# Mutating a minibinder against a Rap1a/Tai family immunity protein

A lone tryptophan, in a helix rich in glycine and alanine, marks the binding site on the target, a Rap1a/Tai family immunity protein from Pelagibacterium sp. The binder is a 70-residue miniprotein that faces this largely helical site with a β-sheet and an N-terminal loop.

Target sequence: MDGNELHQECESYSPACWGFVAGVADALESIAGSAIPHTCRPLEVELRQVVDLAKNTLAENPAQRHRAAFNILAEAFAETWPCR

Starting binder: MKKIYLSSDGEVVSSDELKKLLNEDDGESFIRKIGDNYFLTKVKIDKNGRLELFVAEISKEEAEELLKSR

Here is the predicted structure of the unmutated complex.
């Protein structure tokens, strides 16, 4: 799924938007083979907020939408919720 | 499995290949229910230290079967 496809899904808040965005967020918080997760999202952040961040990132960056959607979201989420 | 999403390369993974990935000991898997839909995420780290992500929409029956194996 590239950023163009995810942008289309997220404009309607489709199940694919929710499922993919949640999957990316879960993967980045995972410690699979690593002692430190890639993002440190506060517990108070709701899934809707994560989806809205993804939607806005795609809307605001049309020149990047040809990239794989995972890479676009990973950069935005890591910038927003760093693990320091 | 209805649709399989890939992390970095945009390659389409067959359902058989996804089943093989789920049987591997490395990495983590997550099942989420969002509304009436179920999603499976498999994440692992490749030989270069990069995340490999697979997201699939699955049926309720598939989700229940996977949860029983815990």
């Amino acid at each position: 799924m590239d950023g163009n496809e995810l942008h289309q899904e997220c404009e309607s808040y489709s199940p694919a938007c929710w499922g993919f965005v949640a999957g990316v967020a879960d993967a980045l918080e995972s410690i699979a083979g690593s002692a430190i997760p890639h993002t440190c999202r506060p517990l108070e952040v709701e899934l809707r907020q994560v989806v809205d961040l993804a939607k806005n990132t795609l809307a605001e960056n049309p020149a990047q939408r040809h990239r794989a959607a995972f890479n676009i979201l990973a950069e935005a989420f890591a910038e927003t919720w760093p693990c320091r | 499995m209805k649709k399989i999403y890939l992390s970095s390369d945009g390659e389409v993974v067959s359902s058989d290949e996804l089943k093989k990935l789920l049987n591997e000991d490395d990495g983590e898997s997550f099942i989420r229910k969002i509304g009436d839909n179920y999603f499976l995420t498999k994440v692992k780290i490749d030989k270069n230290g990069r995340l490999e992500l697979f997201v699939a929409e699955i049926s309720k029956e598939e989700a229940e079967e996977l949860l029983k194996s815990r």

All structures are models, and every gain, loss or tie in binding is computed rather than measured. Each mutant is made from the baseline, the best design so far, and compared with it. Mutations always refer to the binder.

## 1. I45L/L51F/L53E

Binder I45 rests on target G33 and S34, L51 on target F70, and L53 on target V24. After I45L/L51F/L53E, the binder is predicted to bind far more loosely, and the starting design remains the baseline. No reliable pose emerges. Burying a glutamate against nonpolar V24 is a plausible cause, though the other mutations may contribute.

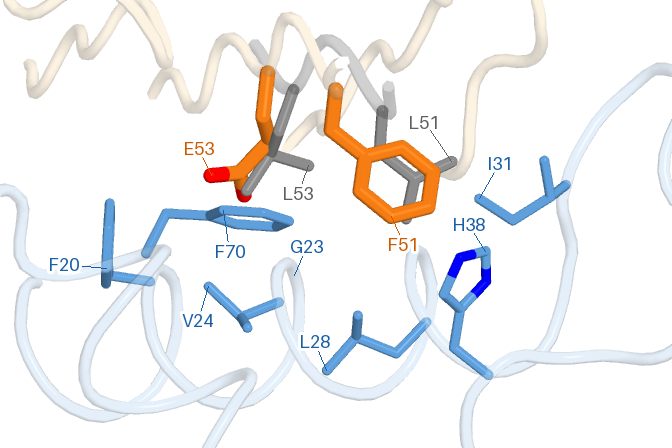
L51F and L53E near target F20, V24 and F70, with old side chains in gray, new ones in orange and target residues in blue. Throughout, dashed lines are the polar contacts of just the one model drawn; the text counts only contacts that most of the models share.

## 2. E28V/I34N

Binder E28 grazes target S30 and I31, while I34 packs against target W18 and L47. E28V/I34N is predicted to impair binding severely and is dropped. The model cannot place this mutant with confidence. Polar asparagine is probably a poor partner for the tryptophan and leucine.

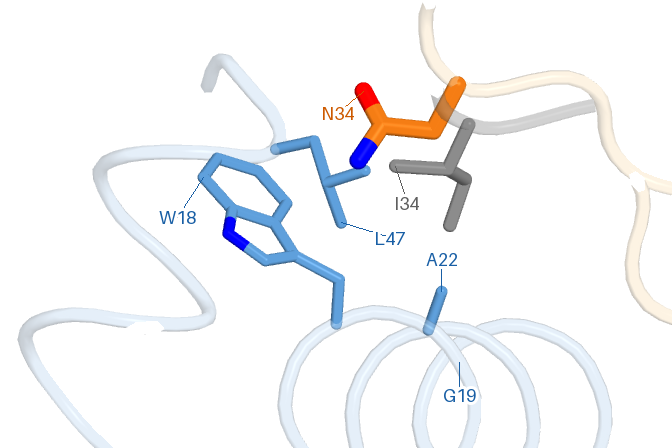
I34N beside target W18 and L47.

## 3. L6E/V12I

Binder L6 brushes target M1, and V12 has no consistent contact. The predicted consequence of L6E/V12I is strengthened binding, making this the new baseline.

I12 packs against target M1, A16 and F20, so its extra carbon appears to fill a nonpolar gap. The E6 backbone hydrogen-bonds to target N71, despite the like charge of target E75 nearby. Binder Y5 also moves from target M1 and F20 to L28 and H38. Either the new packing or the repositioned loop could explain the gain.

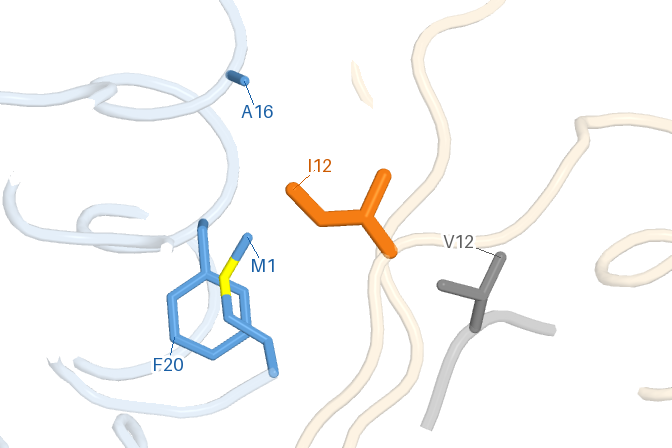
V12I near target M1, A16 and F20, with the old binder laid onto the new pose.

## 4. Y5W/F30L/F39H

Binder Y5 lies against target L28, H38, A74 and A78 and hydrogen-bonds to H38 and N71. Binder F30 covers target D26 and S30, and F39 covers target P15 and G19. After Y5W/F30L/F39H, the binder is expected to bind about as before, so the baseline stands.

W5 adds target F70 and E75 and keeps the backbone bond to N71, but loses the bond to H38. L30 moves to target I31, while H39 keeps the old contacts. These positions seem tolerant, although gains and losses may cancel.

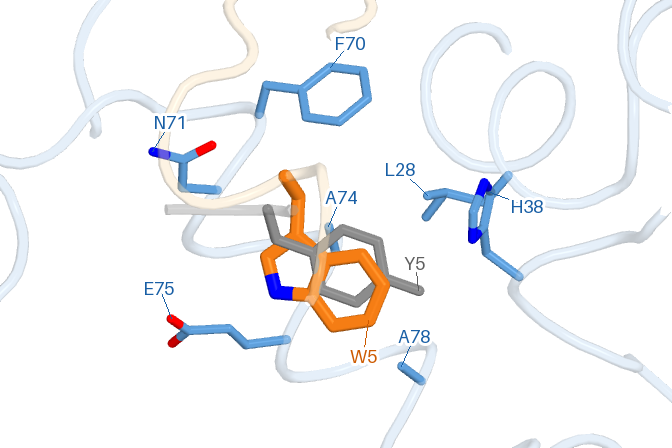
Y5W among target H38, F70, N71 and A74.

## 5. E6M/R32I/I34V

Binder E6 bonds to target N71 through its backbone, R32 forms a salt bridge with target D26, and I34 meets target W18 and L47. E6M/R32I/I34V sharply impairs predicted binding and is not kept. No dependable pose is found. Isoleucine cannot pair with the aspartate and valine offers the tryptophan less surface, so the second strand may lose both holds.

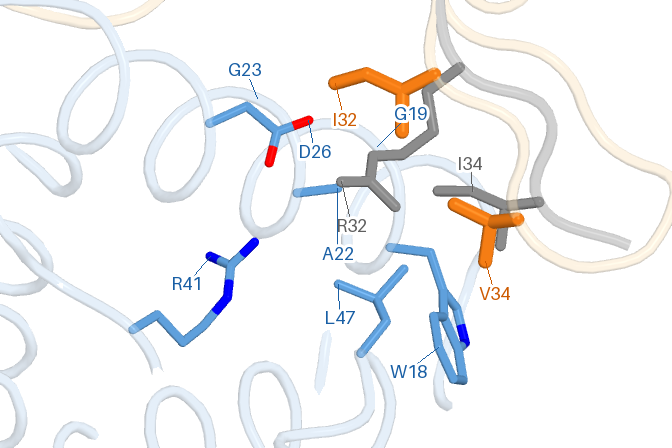
R32I and I34V near target W18, D26 and L47.

## 6. E6F/S7N/I34L

Binder E6 makes its backbone bond to target N71, S7 skims the same residue, and I34 contacts target W18 and L47. The expected consequence of E6F/S7N/I34L is weakened binding, and the baseline is retained.

The pose shifts. F6 turns to target M1 and F20, N7 has no lasting contact, and binder Y5 leaves target L28 and H38. Since L34 keeps the isoleucine's partners, the displaced loop is the likelier cause.

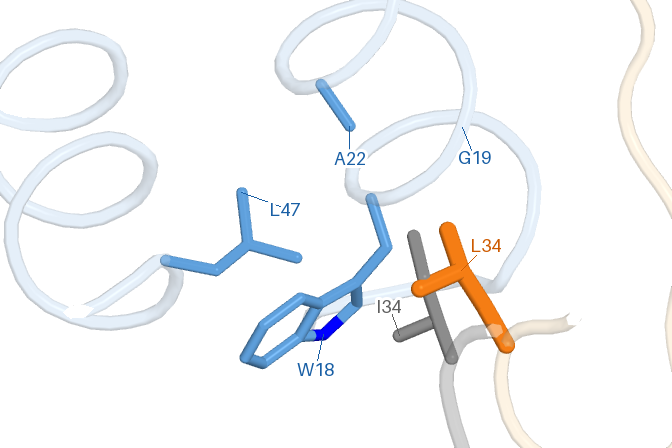
I34L beside target W18 and L47.

## 7. D9S/L51I/E57L

Binder D9 lightly touches target M1, A68 and F70, L51 packs on target F70, and E57 grazes target P15. After D9S/L51I/E57L, the binder is predicted to bind tighter, and all three mutations carry forward.

S9 only brushes F70, I51 still packs against it, and L57 makes no steady contact. The contacts do not explain the gain. Removing acidic groups near an acidic target may help, as may β-branched isoleucine's preference for strands.

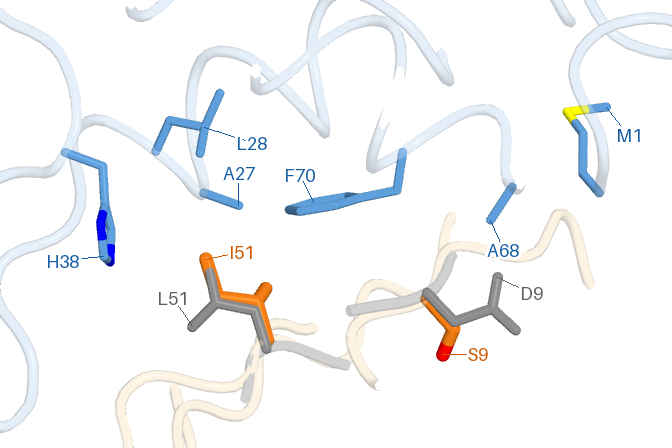
L51I and D9S near target M1, A68 and F70.

## 8. S9Q/G10I/E11F

Binder S9 skims target F70, while G10 and E11 both hydrogen-bond to the backbone of target M1. S9Q/G10I/E11F is predicted to impair binding greatly and is discarded.

Both bonds disappear as the pose moves. I10 presses on target M1 and F20, Q9 grazes F20, and F11 finds no partner. Binder I12 loses target M1 and A16. A side chain at position 10 probably crowds a place where the backbones need to meet.

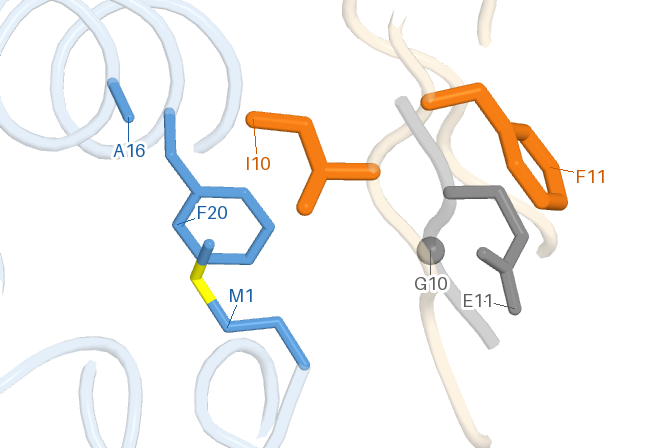
G10I and E11F near target M1, A16 and F20, with the old binder laid onto the new pose.

## 9. R32F/N37D

Binder R32 packs on target A22 and pairs with target D26, close to the like charge of target R41. Binder N37 rests on target P15. The predicted consequence of R32F/N37D is greatly weakened binding, so neither is kept. The pose is unresolved. As in mutant 5, a nonpolar residue removes the salt bridge, which suggests that it matters, though the added aspartate could also hurt.

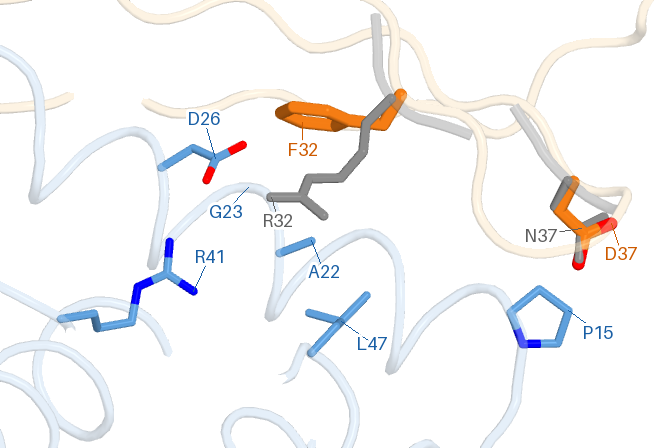
R32F and N37D near target P15, A22, D26 and R41.

## 10. Y5E/G10M/I45V

Binder Y5 contacts target H38, N71 and A74, G10 pairs with the target M1 backbone, and I45 touches target A32. After Y5E/G10M/I45V, the binder is expected to bind more loosely, leaving the baseline unchanged.

E5 and V45 lose steady contact. In a shifted pose, M10 lies on target A16, G19 and F20, and binder I12 leaves target M1. Losing the aromatic ring and crowding the first strand are both plausible costs.

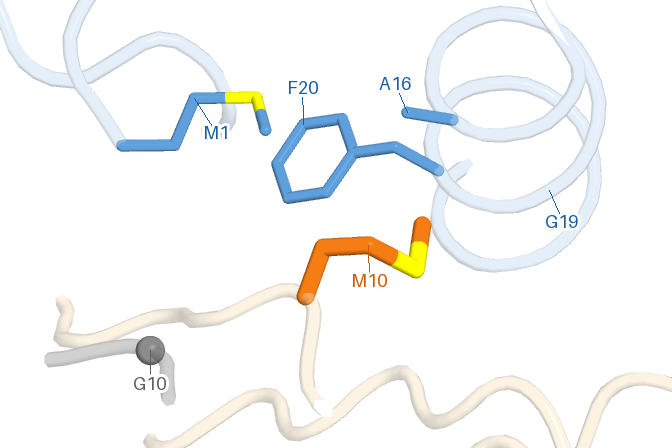
G10M near target M1, A16, G19 and F20, with the old binder laid onto the new pose.

## 11. K2A/K3G/L53F

Binder K2 brushes target E75, K3 has no regular partner, and L53 packs on target G23, V24 and F70. K2A/K3G/L53F impairs modelled binding and is set aside.

A2 and G3 make no steady contact. F53 adds target F20 and A27, but binder V55 loses target G19. The larger ring may prop the sheet away from the helix, or the lysines' positive charge may be missed.

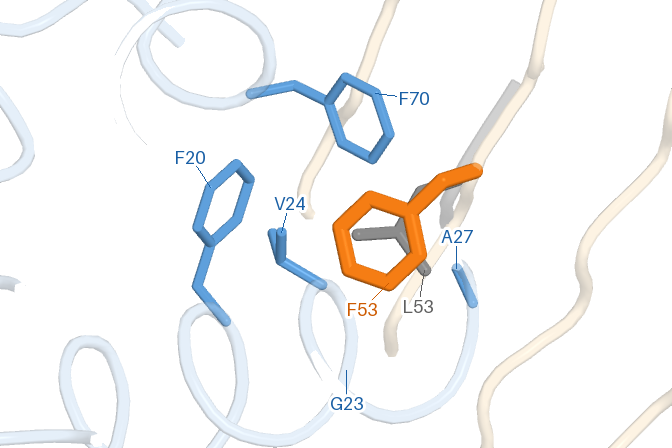
L53F among target F20, G23, V24, A27 and F70.

## 12. N23K/R70Q

Binder N23, in the first helix, and binder R70, at the C-terminus, have no steady target contact. The computed consequence of N23K/R70Q is strengthened binding, and this mutant becomes the baseline. Neither new residue engages the target, although binder R32 now packs against target D26 as well as pairing with it. Any benefit appears indirect, and its cause is unclear.

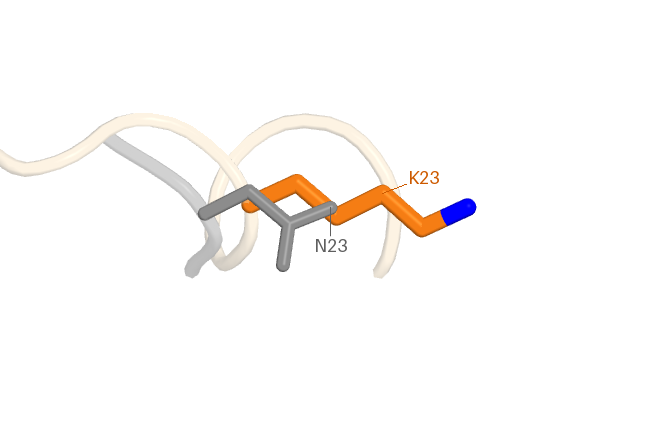
N23K, with no target residue close enough to be drawn.

## 13. I4R/E11R

Binder I4 packs on target H38, and E11 hydrogen-bonds to the target M1 backbone. After I4R/E11R, the binder is predicted to bind much as before, and the baseline stays.

R4 and binder Y5 hydrogen-bond to target H38, while R11 gives up the M1 bond and just reaches target F20. That bond is either dispensable or offset by the new ones.

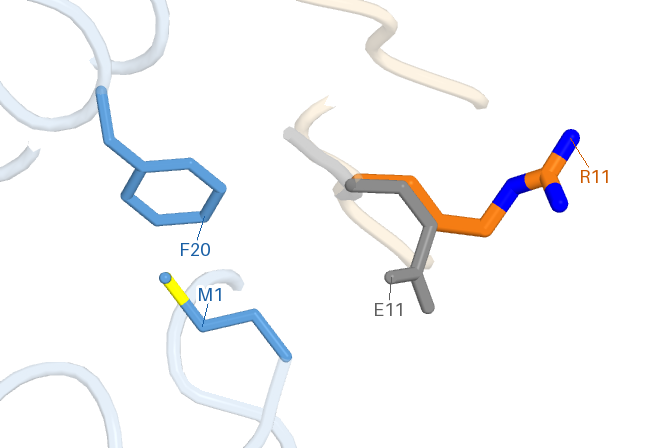
E11R near target M1 and F20.

## 14. E6Q/E11R/I12V

Binder E6 bonds to target N71 and E11 to target M1, while I12 packs on target M1, A16 and F20. E6Q/E11R/I12V is expected to impair binding and is not adopted.

Q6 keeps the backbone bond, R11 only grazes M1 and F20, and V12 no longer reaches A16. Because E11R is tolerated in mutant 13, albeit alongside I4R, the shorter side chain at position 12 is the leading suspect.

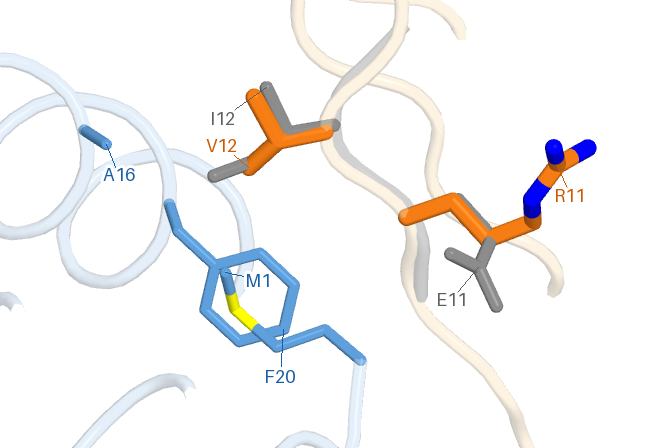
I12V and E11R near target M1, A16 and F20.

## 15. E28K/L40V/K42F

Binder E28 brushes target S30, and L40 and K42 have no consistent contact. The predicted consequence of E28K/L40V/K42F is strengthened binding, and all three enter the baseline.

K28 packs on target A32, while V40 and F42 stay out of the interface. Binder F30, T41 and V55 gain contact with target S30, G23 and F20, respectively, though binder R32 loses some packing. Valine and phenylalanine favor strands and may steady the sheet, and lysine may suit the acidic target.

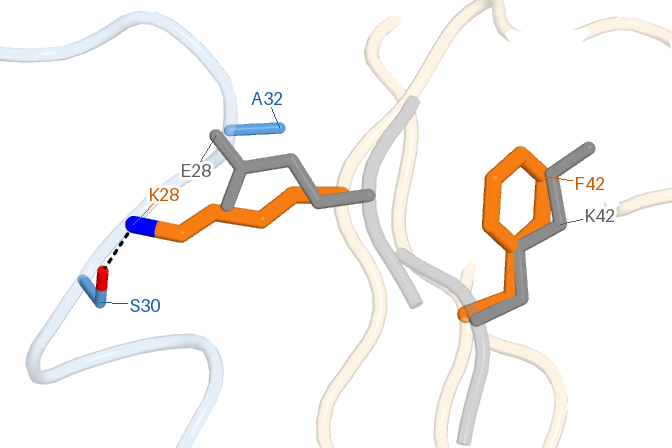
E28K and K42F, shown with target S30 and A32.

## 16. G10I/E11Y/N37F

Binder G10 and E11 hydrogen-bond to the target M1 backbone, and N37 skims target P15. After G10I/E11Y/N37F, the binder is expected to bind far more loosely, so the baseline holds. No convincing pose is obtained. The result agrees with mutants 8 and 10 in suggesting little room at position 10, although glycine is never replaced alone.

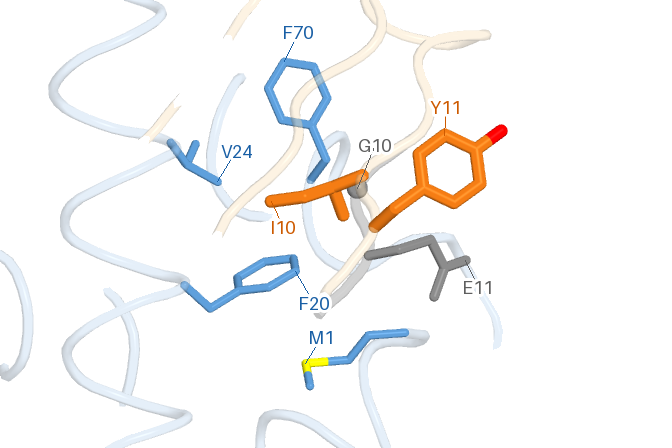
G10I and E11Y near target M1, F20, V24 and F70.

## 17. S9D/I51L/Q70R

These mutations restore starting residues. Binder S9 grazes target F70, I51 packs against it, and binder Q70 has no steady contact. S9D/I51L/Q70R is predicted to impair binding severely and is dropped.

The pose shifts, with L51 spreading onto target I31 and I36 and neither D9 nor R70 engaging the target. Binder Y5 loses target A74 and E75, and binder S8 loses its backbone bond to target N71. Positions 9 and 51 may help to seat the loop, but their effects are not separated.

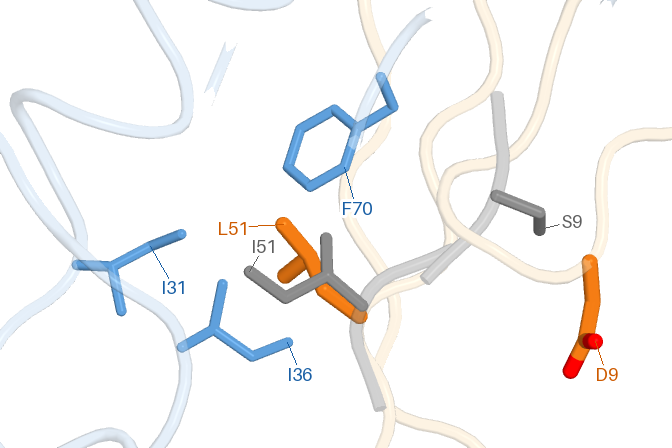
I51L and S9D near target I31, I36 and F70.

## 18. E11M/K28Y/V43I

Binder E11 bonds to target M1, K28 packs on target A32, and V43 packs on target A27. The modelled consequence of E11M/K28Y/V43I is weakened binding, and the baseline is kept.

M11 barely reaches target F20, Y28 has no lasting contact, and I43 adds target I31. That extra packing apparently does not make up for the lost hydrogen bond and lysine contact.

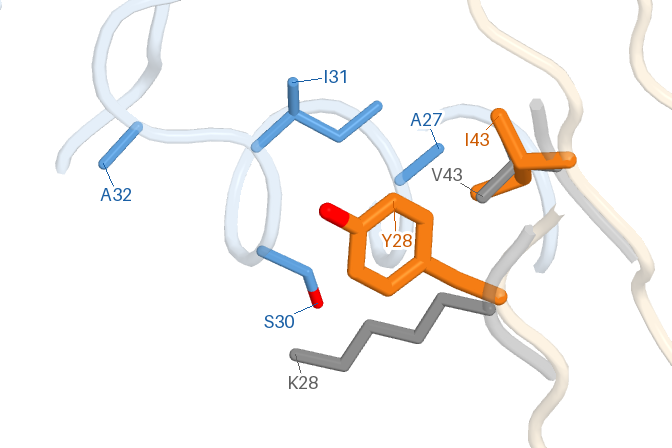
V43I and K28Y near target A27, S30, I31 and A32.

## 19. E6R/F30Y/L53Q

Binder E6 bonds to target N71, F30 lies on target A27 and S30, and L53 packs against target F20, V24 and F70. After E6R/F30Y/L53Q, the binder is predicted to bind far more loosely, and the mutant is not kept. The model yields no trustworthy pose. As in mutant 1, a polar group at position 53 would face a hydrophobic patch, a likely cost, though the other mutations may share the blame.

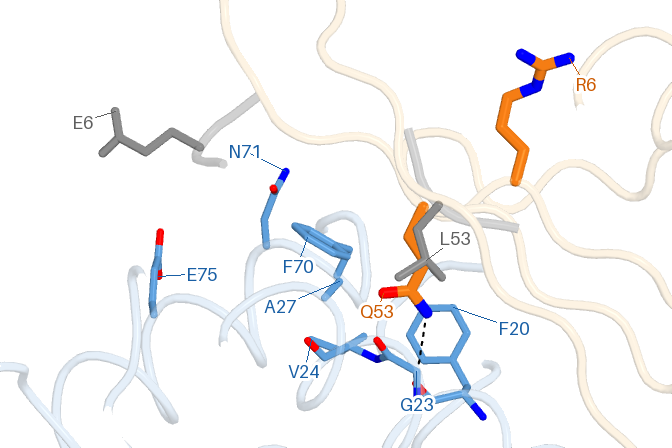
L53Q and E6R near target F20, V24, F70, N71 and E75.

## The resulting design

Mutant 15 is the best design overall, with a confidently modelled interface and far stronger predicted binding than the start. It carries L6E/D9S/V12I/N23K/E28K/L40V/K42F/L51I/E57L/R70Q.

Final binder: MKKIYESSSGEIVSSDELKKLLKEDDGKSFIRKIGDNYFVTFVKIDKNGRIELFVALISKEEAEELLKSQ

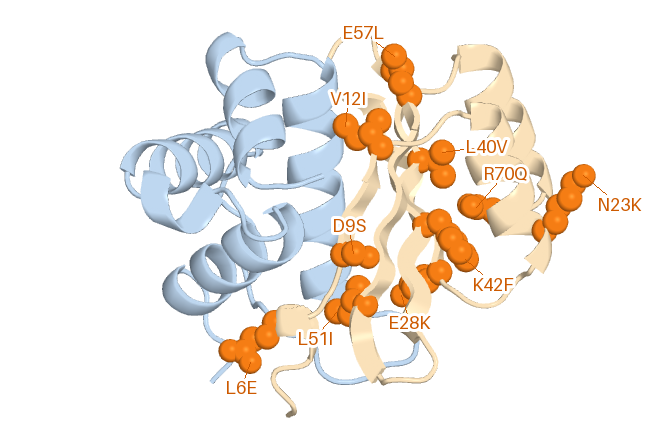
The final complex, with the target in pale blue, the binder in pale orange and side chains that differ from the start as orange spheres.

## What the predictions favor

Because mutations are tested in groups, preferences at single positions are inferences. The predictions favor a nonpolar sheet face with medium-sized aliphatic side chains: binder I12 against target M1, A16 and F20, binder I34 against target W18 and L47, binder I51 against target F70, and binder L53 against target F20, V24 and F70. Binder F30, F39, T41, V43 and V55 cover the small residues along the target helix.

Polar contacts appear to set the pose. The models favor arginine at binder position 32 for target D26, and glycine at position 10 to pair with the target M1 backbone. They also favor an aromatic residue at position 5 against target H38 and A74, in a loop whose backbone bonds to target N71. Glutamate at position 6, serine at 9 and lysine at 28 accompany predicted gains.

The changes to avoid are polar residues at binder positions 34 and 53, nonpolar residues at 6 and 32, bulk at 10 and a shorter side chain at 12. A larger side chain that merely touches more of the target, such as F53 or I43, comes with no predicted gain here.